Scientist: The chemical problem here is a mixed surface. The target is the divalent-cation tolerance protein CutA from Planctomycetaceae, and the site combines acidic residues (Glu14, Glu74, Glu77, Glu79) with greasy or aromatic ones (Leu19, Ile22, Leu75, Tyr42, Trp44, Val80). A binder has to satisfy charge and exposed backbone while also covering nonpolar surface. Ours is an antibody Fv, with a heavy chain (HC) and a light chain (LC), each numbered sequentially from its first residue.

Target: MSAAVVYVTMPSSEQAESLAQIVVTERLAACANIVPQIKSVYRWEEEVQTADECLVYFKTSQDRVQGLIARVQELHEYEVPCITSWPITKILPEYFSWIQDSTSSP
Starting binder, the first parent: VH: QVQLVESGPALVKPTQTLTLTCSFSGFSVSDDYPSVSWIRQPPGKALEWLALIKRSGVKNYSSSLKTRLTISKDTSKSQVVLTMTNMDPVDTATYYCARRIAGLPGSPFGLGLWGRGTLVTVSS VL: QPVLTQPPSASGTPGQRVTISCSGSSSNVVFLSTSWYQQVPGTAPKLLIYGNNKRPSGVPDRFSGSKSATSASLAISGLQSEDEADYYCAALALSGTLQVVFGGGTKLTVL

Computed backbone of the complex, before any changes:
Amino acid sequence: MSAAVVYVTMPSSEQAESLAQIVVTERLAACANIVPQIKSVYRWEEEVQTADECLVYFKTSQDRVQGLIARVQELHEYEVPCITSWPITKILPEYFSWIQDSTSSP
Amino acid sequence: QVQLVESGPALVKPTQTLTLTCSFSGFSVSDDYPSVSWIRQPPGKALEWLALIKRSGVKNYSSSLKTRLTISKDTSKSQVVLTMTNMDPVDTATYYCARRIAGLPGSPFGLGLWGRGTLVTVSS
Amino acid sequence: QPVLTQPPSASGTPGQRVTISCSGSSSNVVFLSTSWYQQVPGTAPKLLIYGNNKRPSGVPDRFSGSKSATSASLAISGLQSEDEADYYCAALALSGTLQVVFGGGTKLTVL
Repeated sequence: MSAAVVYVTMPSSEQAESLAQIVVTERLAACANIVPQIKSVYRWEEEVQTADECLVYFKTSQDRVQGLIARVQELHEYEVPCITSWPITKILPEYFSWIQDSTSSP
Repeated sequence: QVQLVESGPALVKPTQTLTLTCSFSGFSVSDDYPSVSWIRQPPGKALEWLALIKRSGVKNYSSSLKTRLTISKDTSKSQVVLTMTNMDPVDTATYYCARRIAGLPGSPFGLGLWGRGTLVTVSS
Repeated sequence: QPVLTQPPSASGTPGQRVTISCSGSSSNVVFLSTSWYQQVPGTAPKLLIYGNNKRPSGVPDRFSGSKSATSASLAISGLQSEDEADYYCAALALSGTLQVVFGGGTKLTVL
């Protein structure tokens, strides 16, 4: 089994911190890294626009990714939030064991 | 252009199940359909949010009423349906459906378009 | 159940600035994005402010919103007789679920 990152943008660091607390407590992710301010640049209604957002990297086990995505959708303010995932191809073995322990049932 | 219309029974007896339908026109439900909420307002009292359903099918419920509520959508009929079980006279209210304000997929929440409301009276 | 508290009434004279407060008081609940609604009696509510401080198209700029960690405010400057209505705040409340919570409403009288 492998580990994965789940990448989420949030409207504010307050929301990101609250969401991260919930999903880590529920063992859907081992941890969350929060970048409190990012610039998002995107096209909307034929124009390029900019927004201030917050970024969250969740680290979790691959078998939790689907559940984590679903849970983030439930707790996310946005209609269609940016939620993406990718596998971790190389990882420190003790860190991988810690991720697995942190996302397993007690 | 875009319209929301609530429909359902005007009178319900205590313990019965209420089923309300929110119908929309003027846009494709499958394409740019933002989330729809149900809100109620007892006569002379405050607004109370009940539930929402997102375009994706994700659902959120009022924590105090969660066990009595079910929200669903039928995209083929452009409808959102709310079911509320075990009705009581205190549930007498005007029931509204409201659509999230149209905007970016990642824009803030707000109930931008409201139906006219439908009065539901729960009487023995 | 999370609770948002508003004063039951407010008043002002034409041309003045009126502020309506909205505060959350539930433990273990984080109150997030705030919106404000105007309701003329006998009609459906109308969105005035969303995302704490954003106005939808068609809402005059004399309406403004702000938010701190536990409270939000709606300000109405240049008060007009047509502003006489009920005003509701709402917020997203996060506590293991995400839900929308309305305040109790404020009846604004223009004297």

Colleague: One caution: the structures and binding outcomes we discuss all come from computational prediction, not from measurement.

Scientist: Take HC S56E in CDR-H2, HC F109Y in CDR-H3 and LC F31H in CDR-L1 together. Tighter or looser binding?

Colleague: Neither, really; predicted binding is about the same, so the parent stays. HC Ser56 only grazes target Gln73, whereas Glu56 hydrogen-bonds to it. HC Tyr109 keeps what Phe109 had, contact with Glu77 and a hydrogen bond from its own backbone. LC residue 31 stays peripheral, near Glu14, as Phe or His. Tyr probably substitutes well because it is still a large aromatic ring.

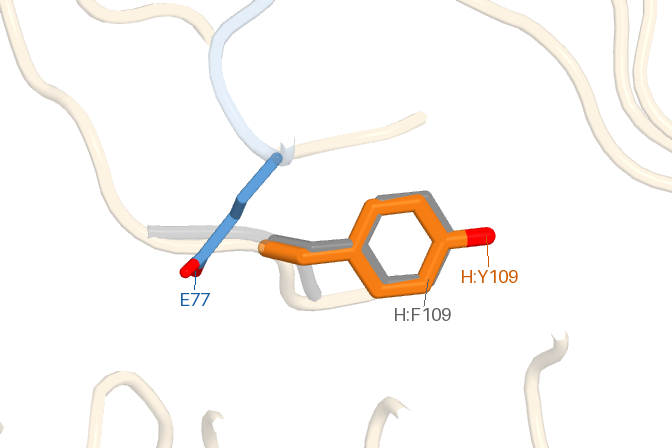
HC F109Y beside target Glu77, with the old side chain in gray, the new one in orange and the target residue in blue. Only one of the repeated predictions is pictured each time, with dashes for its possible hydrogen bonds; a bond that most other predictions lack is treated as absent in the text.

Scientist: Is binding diminished when HC S107T, LC S33P and LC L98F are combined?

Colleague: Yes, greatly diminished in the prediction, and the parent is kept. LC Ser33, in CDR-L1, hydrogen-bonds to Glu77; Pro33 does not, plausibly because its side chain has no polar group. LC Phe98, in CDR-L3, still covers Leu75, and HC residue 107 is marginal either way. HC Arg100 also loses its contacts with Tyr78 and Glu79. With three mutations at once, no single one can be blamed.

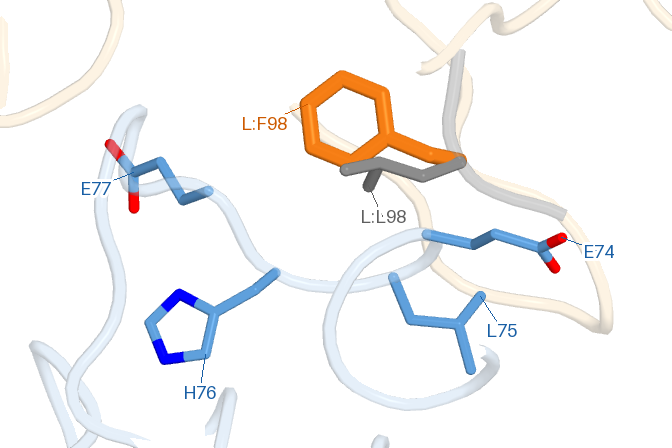
LC L98F with target residues Glu74, Leu75, His76 and Glu77.

Scientist: What would you expect from HC L104G alone?

Colleague: Roughly unchanged binding, by the prediction, so the parent remains. Leu104 sits in CDR-H3 against Tyr42 and Trp44; Gly104 has no side chain and leaves only a faint contact with Trp44. Since this mutation stands alone, the inference is fairly direct: that greasy contact contributes little to the predicted strength.

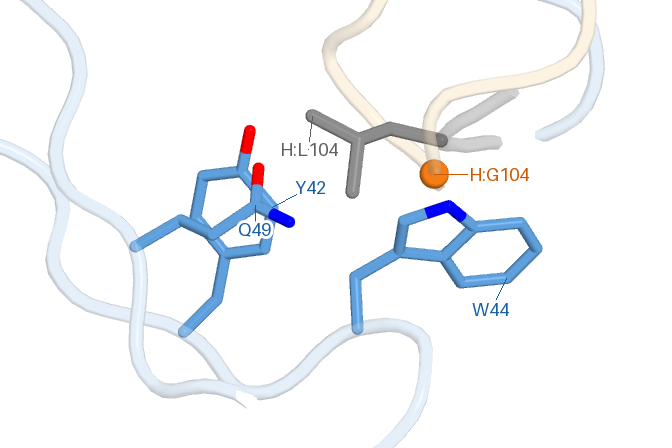
HC L104G with target residues Tyr42, Trp44 and Gln49.

Scientist: Rank HC R100H against the parent: which binds more strongly?

Colleague: The parent, in the prediction; the variant is plainly weaker and is dropped. Arg100, in CDR-H3, forms a salt bridge with Glu79, hydrogen-bonds to the backbone of Glu77 and lies against Tyr78. His100 keeps only a slight contact with Glu79. Neighbouring HC Pro105 also loses its backbone hydrogen bonds to Glu79 and Val80. The likely reason is that His is smaller and often uncharged, so it replaces Arg poorly beside an acidic residue.

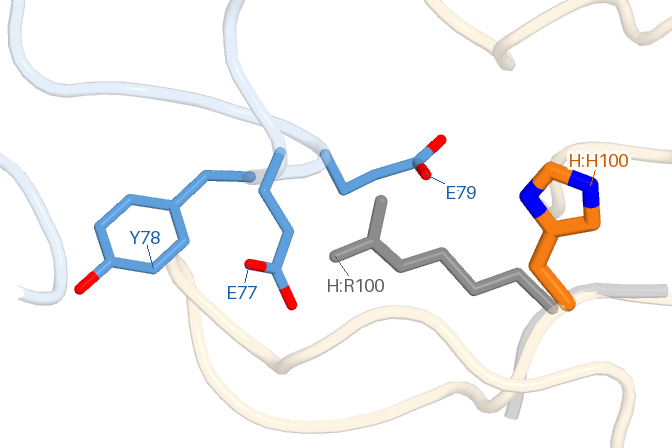
HC R100H with target residues Glu77, Tyr78 and Glu79.

Scientist: Could you check whether HC L104M, LC L32F and LC L98N together give a stronger partner?

Colleague: No, a weaker one is predicted, and the parent stands. HC Met104 still covers Tyr42 and Trp44, and LC Phe32, in CDR-L1, still touches Glu14 and Gln15. LC Asn98 even adds a hydrogen bond to the backbone of Leu75. So the contacts don't explain the loss. One possibility is that polar Asn suits the nonpolar side chain of Leu75 less well than Leu does, but the variant doesn't isolate it.

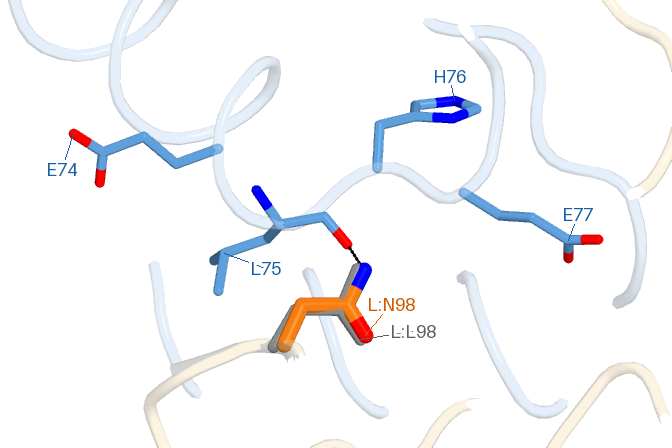
LC L98N with target residues Glu74, Leu75, His76 and Glu77.

Scientist: Next, HC R55A in CDR-H2, with HC L104G and HC P108I in CDR-H3. Tighter or looser?

Colleague: Neither; the prediction puts it level with the parent, which is retained. HC Arg55 hydrogen-bonds to Glu79 through its backbone, and Ala55 loses that bond. Gly104 again gives up most of its contact with Tyr42 and Trp44. Ile108 settles against Glu77, which Pro108 only brushed. That gain may offset some of the losses, though the combination can't prove it.

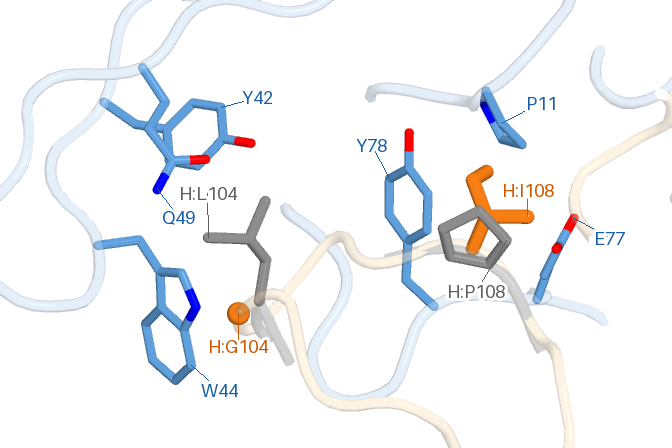
HC L104G and P108I with target residues Pro11, Tyr42, Trp44, Gln49, Glu77 and Tyr78.

Scientist: And if those positions become HC R55Y, L104M and P108L, is binding diminished?

Colleague: No, it is undiminished in the prediction, but no better, so the parent holds. Tyr55 also loses the backbone hydrogen bond to Glu79. Met104 keeps Tyr42 and Trp44 covered, presumably because it is nonpolar and similar in size to Leu. Leu108 turns to Pro11 of the target instead of Glu77.

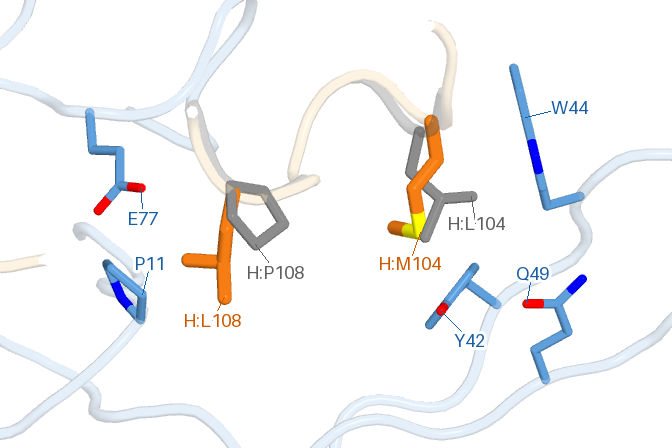
HC L104M and P108L with target residues Pro11, Tyr42, Trp44, Gln49 and Glu77.

Scientist: What would you expect from HC K54N and V58K, both in CDR-H2, plus HC P108I?

Colleague: Much weaker binding, according to the prediction; the parent is kept. Lys54 hydrogen-bonds to the backbone of Gln73, His76 and Tyr78 and lies along Glu79. Asn54 retains only a trace of the Glu79 contact, probably because it is shorter and uncharged. Val58 rests on Gln73 and Glu74, while Lys58 finds no lasting contact. HC Arg100 loses its salt bridge with Glu79, and a new one from HC Arg55 doesn't rescue the design. Ile108 appeared in an earlier variant that held level, so suspicion falls on the other two, jointly.

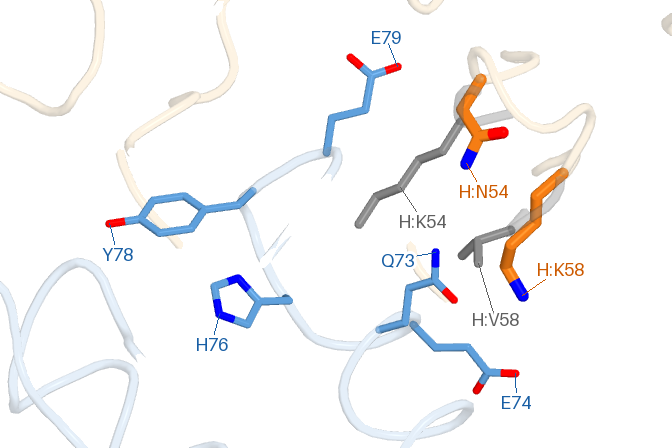
HC K54N and V58K with target residues Gln73, Glu74, His76, Tyr78 and Glu79.

Scientist: Rank HC G106S, HC P108S and LC L32S, taken together, against the parent.

Colleague: The variant appears stronger in the prediction, and it becomes the new parent. HC Ser106, in CDR-H3, now rests against Tyr78, where Gly106 made only light contact. LC Ser32 swaps a greasy contact with Glu14 and Gln15 for a hydrogen bond to Gln15, plausibly a better match for a polar neighbour. HC Ser108 still just brushes Glu77. The credit has to be shared among all three.

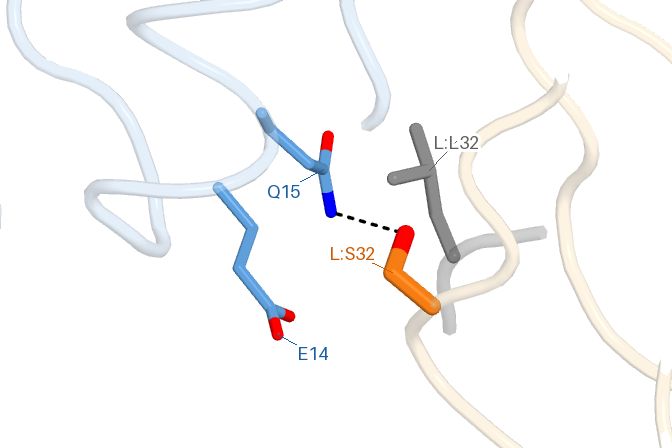
LC L32S with target residues Glu14 and Gln15.

Scientist: On that new parent, does LC G96S alone give a stronger partner?

Colleague: Yes, a stronger partner is predicted, and it becomes the parent in turn. Residue 96 lies in CDR-L3 and hydrogen-bonds to Arg71 through its backbone, with Gly or Ser alike. The listed contacts therefore don't explain the gain. Ser may make the loop less flexible than Gly does, but that is only a guess.

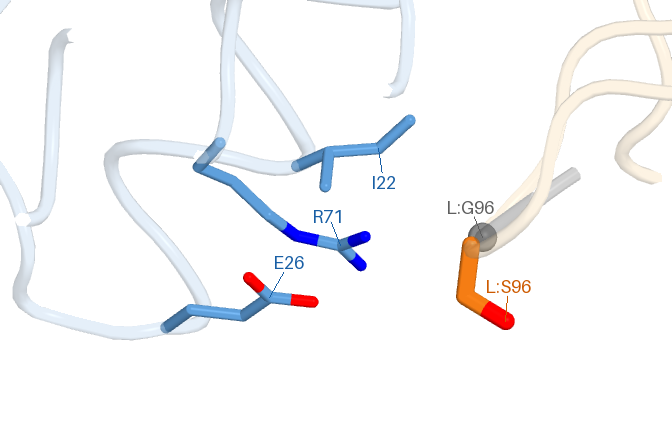
LC G96S with target residues Ile22, Glu26 and Arg71.

Scientist: Now HC S35N in CDR-H1, HC S106Y and LC S96N. Tighter or looser?

Colleague: Looser, by the prediction, so the parent stays. HC Asn35 keeps a hydrogen bond to Glu79 but loses the one from its backbone. HC Tyr106 reaches Tyr42 as well as Tyr78, yet HC Leu104 loses Tyr42, and HC Pro105 loses Trp44 and a backbone hydrogen bond to Glu79. Perhaps the bulky Tyr crowds its neighbours. LC Asn96 keeps the bond to Arg71.

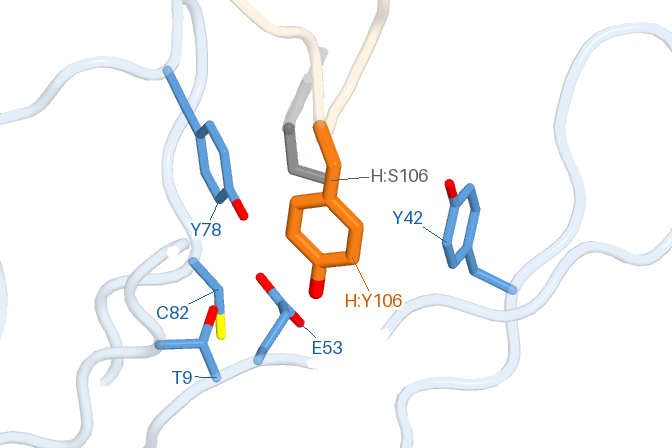
HC S106Y with target residues Thr9, Tyr42, Glu53, Tyr78 and Cys82.

Scientist: Is binding diminished with HC N60R in CDR-H2, HC R100V and LC V30I in CDR-L1?

Colleague: Yes, severely, in the prediction, and the parent is unchanged. HC Arg60 still hydrogen-bonds to the backbone of Glu74 and adds His76. HC Val100 has no steady contact, so the Glu79 salt bridge and the Glu77 hydrogen bond disappear. LC Ile30 only skims Glu14 and Ser18, where Val30 sat firmly against both and Gln15. Losing the positive charge at HC 100 is the likeliest cause, in line with R100H, though not isolated here.

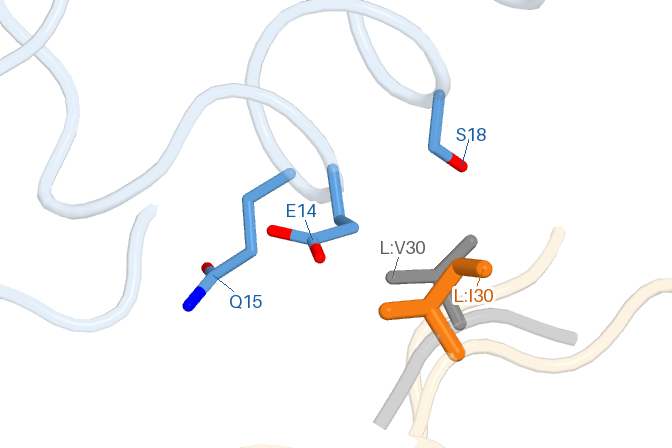
LC V30I with target residues Glu14, Gln15 and Ser18.

Scientist: What would you expect from HC S35Y, K54N and S56T?

Colleague: Much weaker binding, again as a prediction; the parent is kept. Tyr35 keeps its backbone hydrogen bond to Glu79 but loses the other one Ser35 made. Asn54 still touches Glu79 but makes none of the hydrogen bonds Lys54 had to the backbone of Gln73, His76 and Tyr78, perhaps because it is too short. Thr56 is marginal, as Ser56 was. HC Arg100 loses its salt bridge too. The blame stays shared.

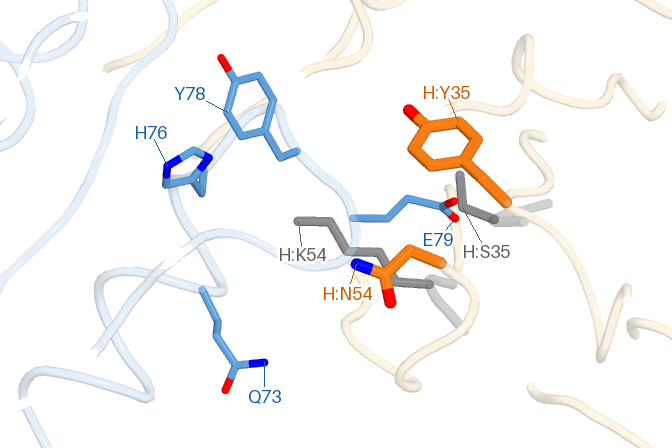
HC S35Y and K54N with target residues Gln73, His76, Tyr78 and Glu79.

Scientist: Rank HC P105I and S108E, with LC S96G, against the parent.

Colleague: The parent binds more strongly in the prediction and is carried forward. HC Ile105 still covers Trp44 and Val80, but the backbone hydrogen bonds to Glu79 and Val80 are gone. HC Glu108 sits near Glu77, where like charges may repel. LC Gly96 keeps its bond to Arg71, and undoing the earlier Ser is consistent with a loss, but three mutations moved together.

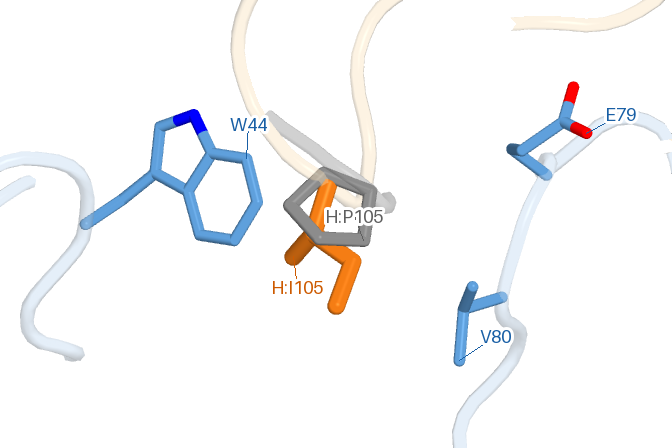
HC P105I with target residues Trp44, Glu79 and Val80.

Scientist: So which design is the overall best?

Colleague: The parent we now hold, predicted to bind better than the start. It carries HC G106S, HC P108S, LC L32S and LC G96S.

Final binder: VH: QVQLVESGPALVKPTQTLTLTCSFSGFSVSDDYPSVSWIRQPPGKALEWLALIKRSGVKNYSSSLKTRLTISKDTSKSQVVLTMTNMDPVDTATYYCARRIAGLPSSSFGLGLWGRGTLVTVSS VL: QPVLTQPPSASGTPGQRVTISCSGSSSNVVFSSTSWYQQVPGTAPKLLIYGNNKRPSGVPDRFSGSKSATSASLAISGLQSEDEADYYCAALALSSTLQVVFGGGTKLTVL

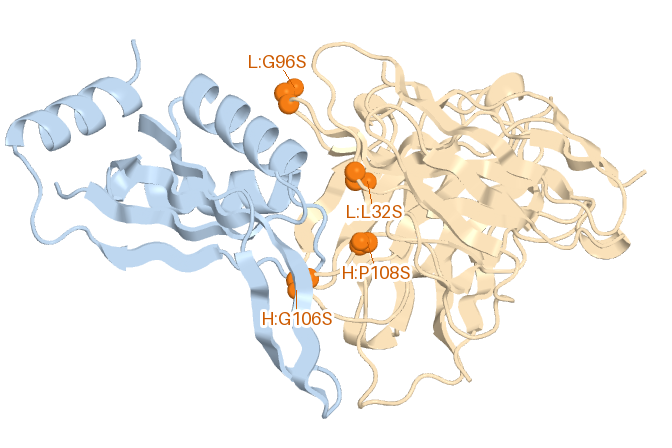
The whole final complex, with the target in pale blue, the binder in pale orange and the side chains that differ from the start as orange spheres.

Scientist: What, then, does this target want from a binder?

Colleague: The predictions favor a positive, long side chain at HC 100, facing Glu79 and the Glu77 backbone; that is the best-supported lesson, since R100H fails alone. They also favor Lys at HC 54, reaching the backbone of Gln73, His76 and Tyr78, though K54N was only seen in company. Small Ser at HC 35 suits Glu79, and Pro at HC 105 suits Trp44 and Val80, with the same reservation.

On the light chain, Ser at 96 helps by itself, for reasons the contacts don't show. Ser at 32 belongs to a winning combination, while Phe there belongs to a losing one. Leu at 98, against Leu75, looks safer than Phe or Asn, and Ser at 33 safer than Pro, but none of these was tested alone.

Some positions are forgiving: HC 104 tolerates Gly or Met, HC 109 accepts Phe or Tyr, and HC 55 can apparently change. HC 106 seems to prefer small Ser to bulky Tyr. Above all, avoid removing positive charge opposite Glu79, and be wary of adding negative charge near Glu77.